The starting design was a nanobody of 119 residues, modelled against macrophage mannose receptor 1-like from Amphibalanus amphitrite. The target sequence may represent a single domain of that protein.

Target sequence: MDARDFRETNKEIRHTSSLRAALSACPGGAGWVETAAGVCHLSLTQTFPPMTADDALVLCGDFEPAATLPEIYSYRDELTLEELSGGADSVWLGLWRFSNNTDFLWPSGDPVTYTNWAAGEPAFGDDECVLMEGADGGWKVASCADSSASVICYLRV

Starting nanobody: QVQLAETGGGLVQPGGARTLSCAASESLLNIAIVGWYRQAPGKPRELVAEITNGGSTTYGDSLKGRFTISRDNAANTVNLQMNNLAPEDTALYYCNAKKQVGFSLSDYWGQGTQVTVSS

This is the structural model for those sequences.
Amino acid sequence: MDARDFRETNKEIRHTSSLRAALSACPGGAGWVETAAGVCHLSLTQTFPPMTADDALVLCGDFEPAATLPEIYSYRDELTLEELSGGADSVWLGLWRFSNNTDFLWPSGDPVTYTNWAAGEPAFGDDECVLMEGADGGWKVASCADSSASVICYLRV
Amino acid sequence: QVQLAETGGGLVQPGGARTLSCAASESLLNIAIVGWYRQAPGKPRELVAEITNGGSTTYGDSLKGRFTISRDNAANTVNLQMNNLAPEDTALYYCNAKKQVGFSLSDYWGQGTQVTVSS
Repeated sequence: MDARDFRETNKEIRHTSSLRAALSACPGGAGWVETAAGVCHLSLTQTFPPMTADDALVLCGDFEPAATLPEIYSYRDELTLEELSGGADSVWLGLWRFSNNTDFLWPSGDPVTYTNWAAGEPAFGDDECVLMEGADGGWKVASCADSSASVICYLRV
Repeated sequence: QVQLAETGGGLVQPGGARTLSCAASESLLNIAIVGWYRQAPGKPRELVAEITNGGSTTYGDSLKGRFTISRDNAANTVNLQMNNLAPEDTALYYCNAKKQVGFSLSDYWGQGTQVTVSS
């Protein structure tokens, strides 16, 4: 099954999401959708302008205290996030590097397995946060405090 | 501030089994990594087991597959099942939580629970 077939199946699942939201563990009232078992997303790409990763993390926490930035563990997860981005130029990921080394951490603490780094990425330097570029541009490191990207929030339930 | 409370320690015979439990003061869904460390007298603290919010596990090298970590999000506890205990497993066992705050990790520790294996 190629990526297009997978996306069509996901569209059908999302079309019925209002009934699933009534049975879902995801929070009600803000537009949270269950995108996989126990995983909820809230797309804010059409609601708020691009902002820093620091501000994005605070914003997601204002919607739900346990909410973070998105995690990607497969090509399927990446397609889900691309669809939720709604054509945004870029979207923050929850991936970040700590302690000045090249090791990256998801908010869940899970190891990095699937990646989609853009050419030349992750660039060496002090930039610790990661954004996903639209139009298949791949992942890039960026300043948590100075770079801007659109926001999608992520919640495990 | 995450507070952690360990239970389940005590005296056990060689070859025996014991389950340690760690209760957290906030939801485990807010904590990236929870785990168990141990320290015997005169030895450095060492990793026993860790489990991530996503369910991935890591075990210390010295355990030879005898220990199993699990988390119970409904009970808000993380548990360590210890089997085939030997005198070298005698130690103070600590619960640890690593929480992401902004783009940094903060460590929180329990007070520890003693496990003593004696013949």

Numbering is sequential along each chain, with no antibody scheme applied. In CDR1, N30 rested on target A66 and I33 on target G109. In CDR2, T52 packed against target G109 and D110, both T52 and S56 hydrogen-bonded to D110, and N53 lay against target S108, joined to it by a backbone-to-backbone hydrogen bond. In CDR3, Q100 packed on and hydrogen-bonded to target W96, F103 sat among target A53, L57, W96, C129 and C144, and the binder's L105 touched W96 and the target's own L105.

All structures and binding effects here are predictions, not experimental findings. Each step changed the incumbent, the best design up to that point, and was compared with it.

The first step was I33K+T52S, altering the two binder residues that lay over target G109. The modelled interface deteriorated. K33 still reached G109, and S52 kept the hydrogen bond to target D110 but no longer packed against it. In CDR3, F103 gained target L69 while binder L105 lost target L105. Losing threonine's methyl or placing a charge over G109 may have been costly, but the effects could not be separated.

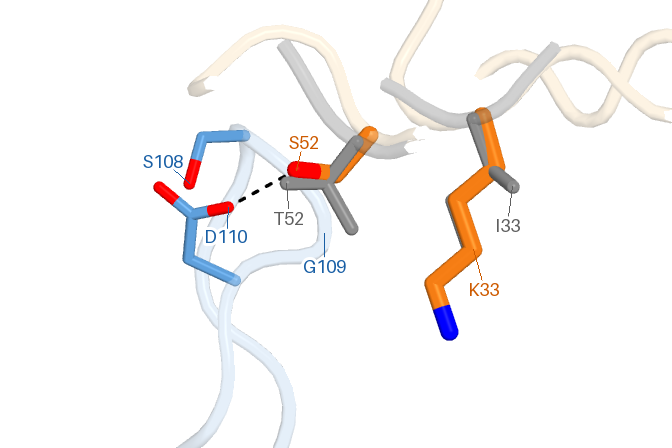
I33K+T52S beside target S108, G109 and D110, with old side chains in gray, new ones in orange and target residues in blue. The close-ups each come from a single predicted structure, whose polar contacts are dashed; a bond that most other predictions lack is treated as absent in the text.

T52G+N53P replaced the CDR2 residues that hydrogen-bonded to target D110 and S108. Predicted binding was sharply reduced, and the nanobody could not be placed reliably. Glycine has no hydroxyl to offer D110, while proline lacks a backbone NH and restricts the loop, so either could have been responsible.

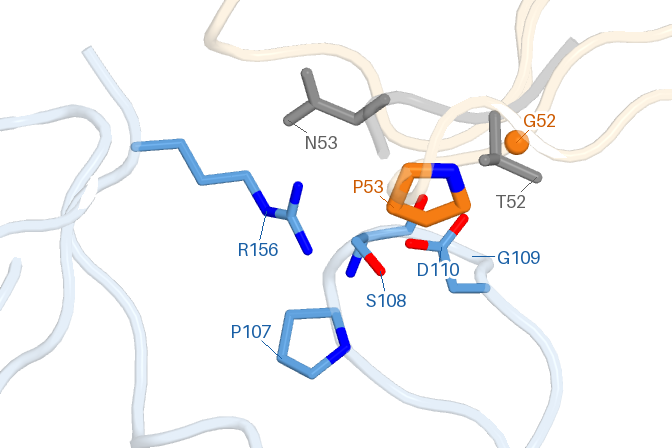
T52G+N53P laid onto the earlier design's pose, near target P107, S108, G109, D110 and R156.

I33A shortened the CDR1 side chain resting on target G109. It underperformed badly in silico and yielded no dependable binding mode. Glycine leaves the target's backbone exposed, and alanine was probably too short to cover it.

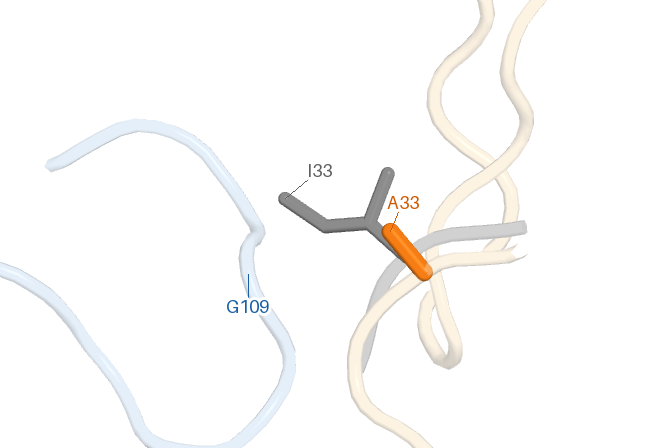
I33A next to target G109.

N53D put an acid in place of the amide lying against target S108. This was predicted to destabilize the complex. The backbone hydrogen bond and packing remained, and binder F103 picked up target L69, so the contacts did not explain the loss. A negative charge may be unwelcome near the loop bearing target D110.

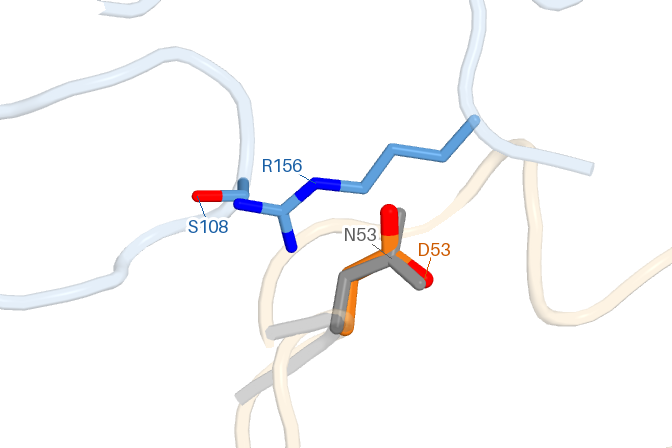
N53D with target S108 and R156.

S56T added a methyl to the CDR2 serine that hydrogen-bonded to target D110. The modelled interface improved, and this design became the incumbent. T56 made the same bond with no new contact. Its branched side chain may have held the hydroxyl more steadily in place.

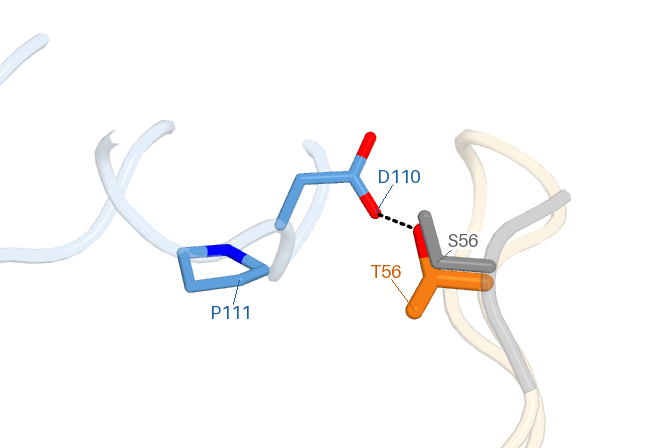
S56T with target D110 and P111.

I33F+T52S put an aromatic ring where isoleucine covered target G109 and trimmed the threonine that met G109 and D110. Predicted binding fell steeply. F33 touched target L105 as well as G109, while S52 again kept its hydrogen bond but lost its packing on D110. The ring may have been too bulky, though its effect was not isolated from the serine's.

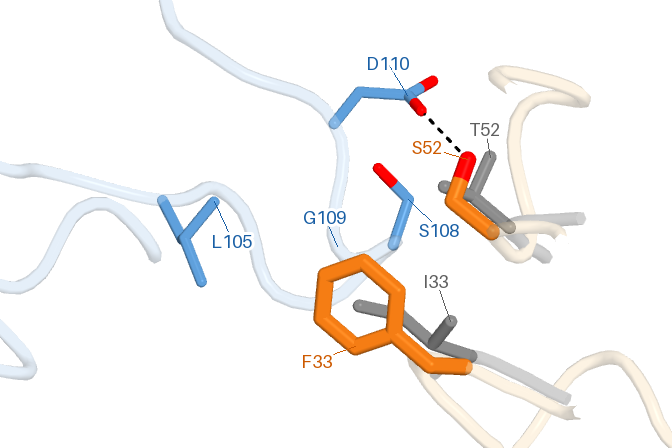
I33F+T52S with target L105, S108, G109 and D110.

I33V removed a single carbon from the side chain over target G109. The variant underperformed in silico. V33 only grazed G109, and a new contact between binder T56 and target P111 did not compensate. Together with the alanine result, this suggested that isoleucine's full length was needed to reach the loop.

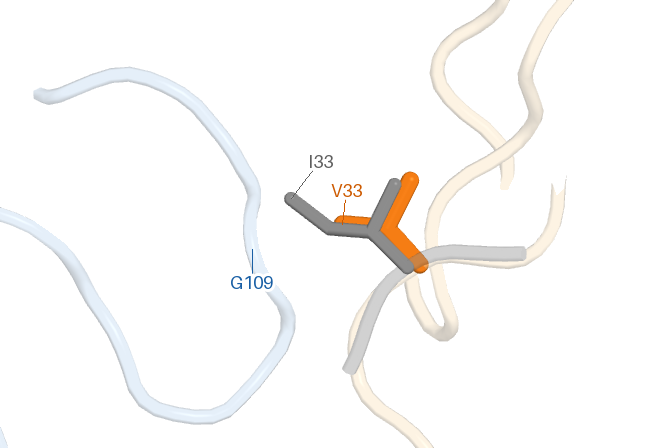
I33V next to target G109.

N53L swapped the asparagine against target S108 for a nonpolar residue of similar size. The change was predicted to stabilize the complex and was carried forward with S56T. L53 preserved the backbone hydrogen bond and packing at S108 and also reached target R156, on a strand. Leucine could plausibly lie along the hydrocarbon part of that arginine, which would suit it better than the polar asparagine or aspartate.

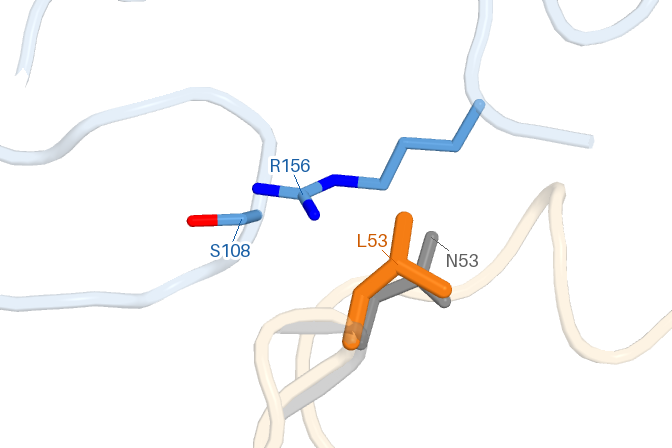
N53L with target S108 and R156.

L53V+L105E altered two binder leucines, one touching target S108 and R156 from CDR2, the other now resting on target W96 from CDR3. The modelled interface deteriorated severely. V53 held on to S108 but lost R156, and E105 merely brushed target W96 and F98. Binder Q100 lost its hydrogen bond to W96 and N30 left target A66, although I31, I33 and Q100 gained target A66, S108 and P107, respectively. Both the shorter reach and an acid beside aromatic rings may have contributed.

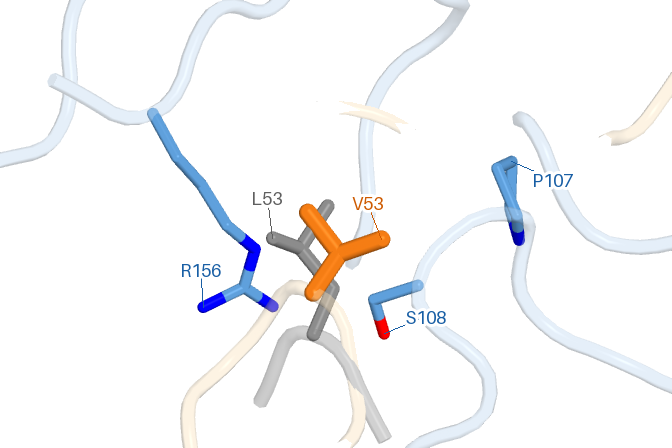
L53V with target P107, S108 and R156.

F103I replaced the CDR3 ring, which in the incumbent contacted target A53, D54, L57, L69, W96, C129 and C144. Predicted binding was greatly reduced, and no pose could be trusted. Isoleucine is shorter and branches close to the backbone, so it probably could not fill this pocket.

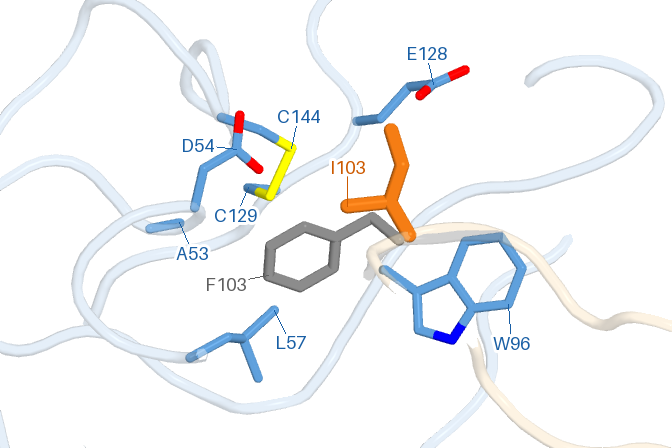
F103I with target A53, D54, L57, W96, E128, C129 and C144.

F103L tried another aliphatic residue in place of the same ring. It underperformed by a wide margin in silico. L103 touched target W96, E128 and C144 but lost the rest of the pocket, including the helical D54 and L57. Hydrophobicity alone appeared insufficient, and reach or a flat shape likely mattered.

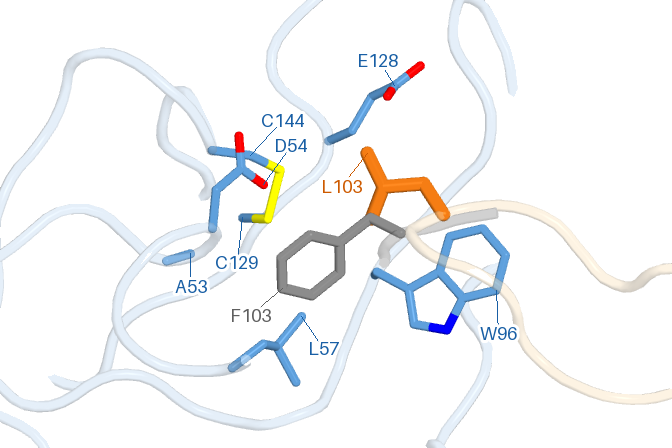
F103L with target A53, D54, L57, W96, E128, C129 and C144.

G54K added a long, basic side chain to a CDR2 glycine that only skimmed target S108, D110 and R156. Predicted binding was essentially unchanged, and the incumbent stayed. K54 packed against target Y73 and D110 without forming a salt bridge. Any gain may have been offset by the cost of ordering a flexible lysine.

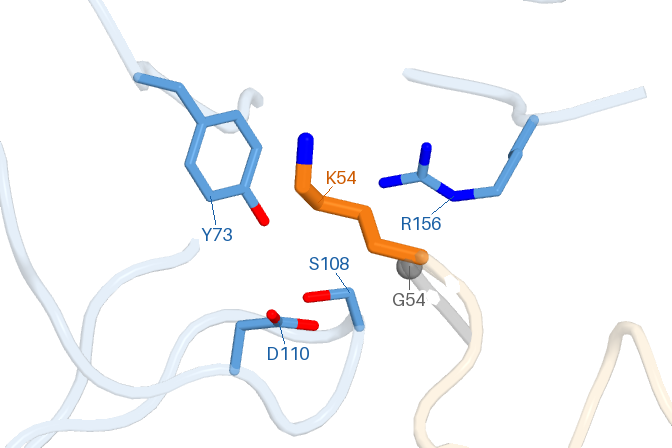
G54K with target Y73, S108, D110 and R156.

L29Y+F103K changed a CDR1 leucine that lay on target V157 and the CDR3 ring in the pocket beside target W96. The pair was predicted to destabilize the complex strongly, and no reliable pose emerged. Lysine offers no flat surface to replace the ring, and tyrosine may have crowded V157, but neither was tested alone.

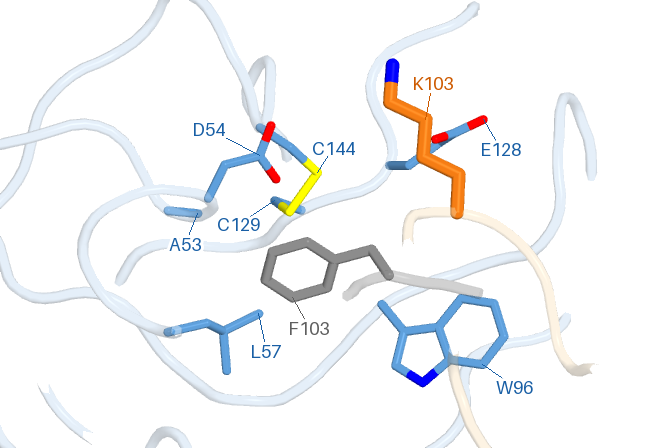
F103K with target A53, D54, L57, W96, E128, C129 and C144.

Q100W+F103R changed the glutamine that hydrogen-bonded to target W96 along with the neighbouring ring in the pocket. The variant outperformed the incumbent in silico, and both changes were kept. W100 spread across target W96, F98, L105 and P107 and hydrogen-bonded to the P107 backbone. R103 formed salt bridges with target D54 and E128, packed on L57, W96 and C144, and made a backbone hydrogen bond to W96. Binder N30 lost target A66. Tryptophan seemed suited to the broad nonpolar patch, while arginine's long stem and flat, charged tip could serve both the pocket's walls and its acids, a combination that isoleucine, leucine and lysine lack. The gain could be credited only to the pair.

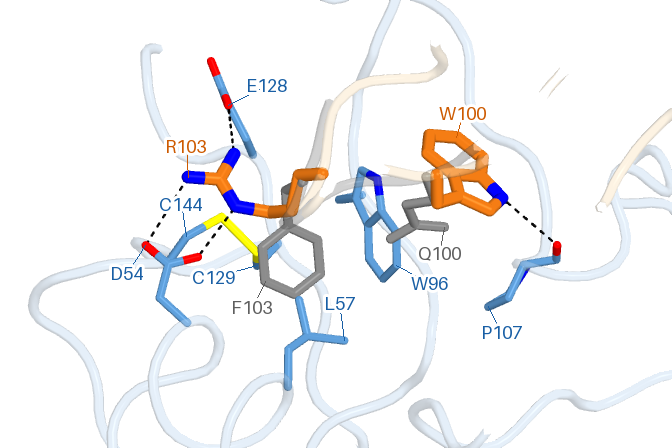
Q100W+F103R with target D54, L57, W96, P107, E128, C129 and C144.

R103G+L105I removed the arginine bridging target D54 and E128 and reshaped the binder leucine that now lay on target F98. The modelled interface deteriorated drastically, leaving the nanobody's position uncertain. Emptying the pocket was the likelier cause, given the other results at position 103, although L105I may have added to it.

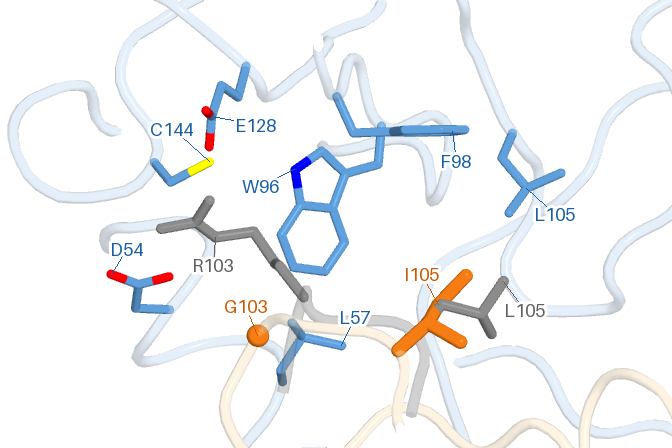
R103G+L105I with target D54, L57, W96, F98, L105, E128 and C144.

L29V shortened the CDR1 residue resting on target V157. It performed about as well as the incumbent in silico and was not adopted. V29 gave up V157 and came only faintly into contact with target A66, suggesting that the V157 contact contributed little.

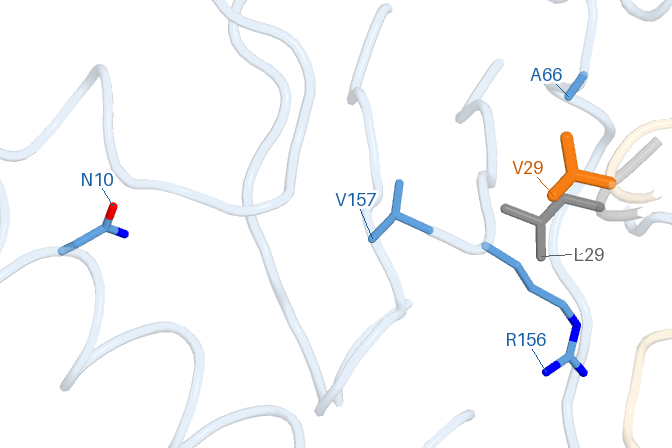
L29V with target N10, A66, R156 and V157.

A32I enlarged a CDR1 alanine at the fringe of target P107, S108 and G109. Predicted binding was much reduced. I32 made no firmer contact with those residues, and binder W100 lost target F98. The added bulk may have disturbed how the binder's loops sat together, though the contacts explained little of so large a drop.

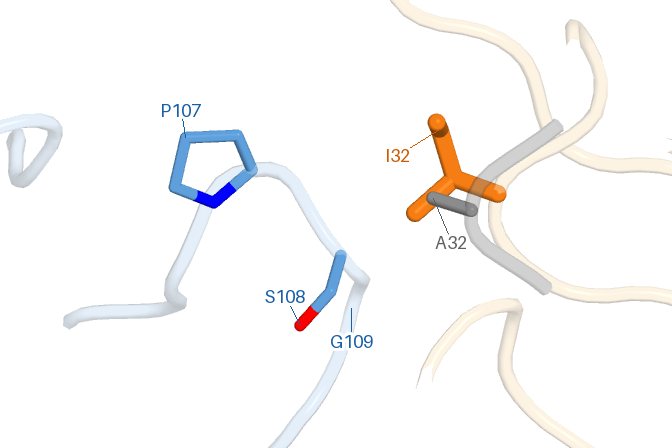
A32I with target P107, S108 and G109.

The best design overall carried N53L+S56T+Q100W+F103R. It far outperformed the starting nanobody in silico, and its interface was predicted with confidence.

Final nanobody: QVQLAETGGGLVQPGGARTLSCAASESLLNIAIVGWYRQAPGKPRELVAEITLGGTTTYGDSLKGRFTISRDNAANTVNLQMNNLAPEDTALYYCNAKKWVGRSLSDYWGQGTQVTVSS

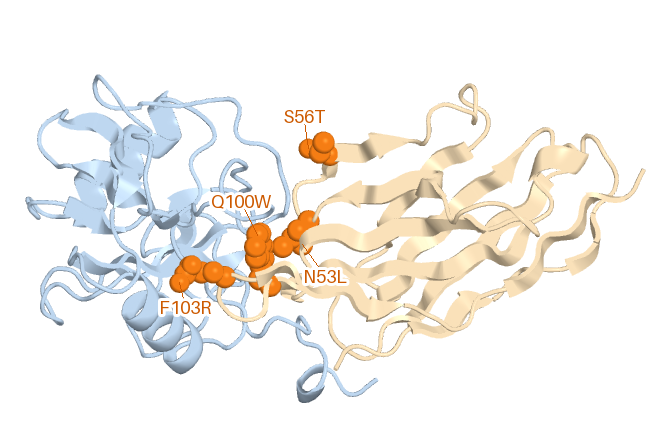
The whole final complex, with the target in pale blue, the binder in pale orange and the side chains that differ from the start as orange spheres.

The predictions favored a binder that held two neighbouring parts of this target. One was the pocket and aromatic patch around target W96. There, binder position 103 called for a large side chain with a flat end: phenylalanine served, and the best design combined arginine, bridging target D54 and E128, with tryptophan at binder position 100, covering target W96, F98, L105 and P107. The other was the target loop from S108 to D110. It favored isoleucine at binder position 33 over G109, threonines at 52 and 56 to hydrogen-bond with D110, and leucine at 53 to reach target R156 while its backbone paired with S108. Binder L105 stayed against target F98, though neither it nor T52 was varied alone.

The predictions argued against shortening binder residue 33, adding bulk at 32, placing an acid at 53, or putting isoleucine or leucine at 103. Lysine or glycine at 103, and lysine or phenylalanine at 33, also fared poorly, but only in combination with other changes. Valine at binder position 29 and lysine at 54 were tolerated without predicted benefit.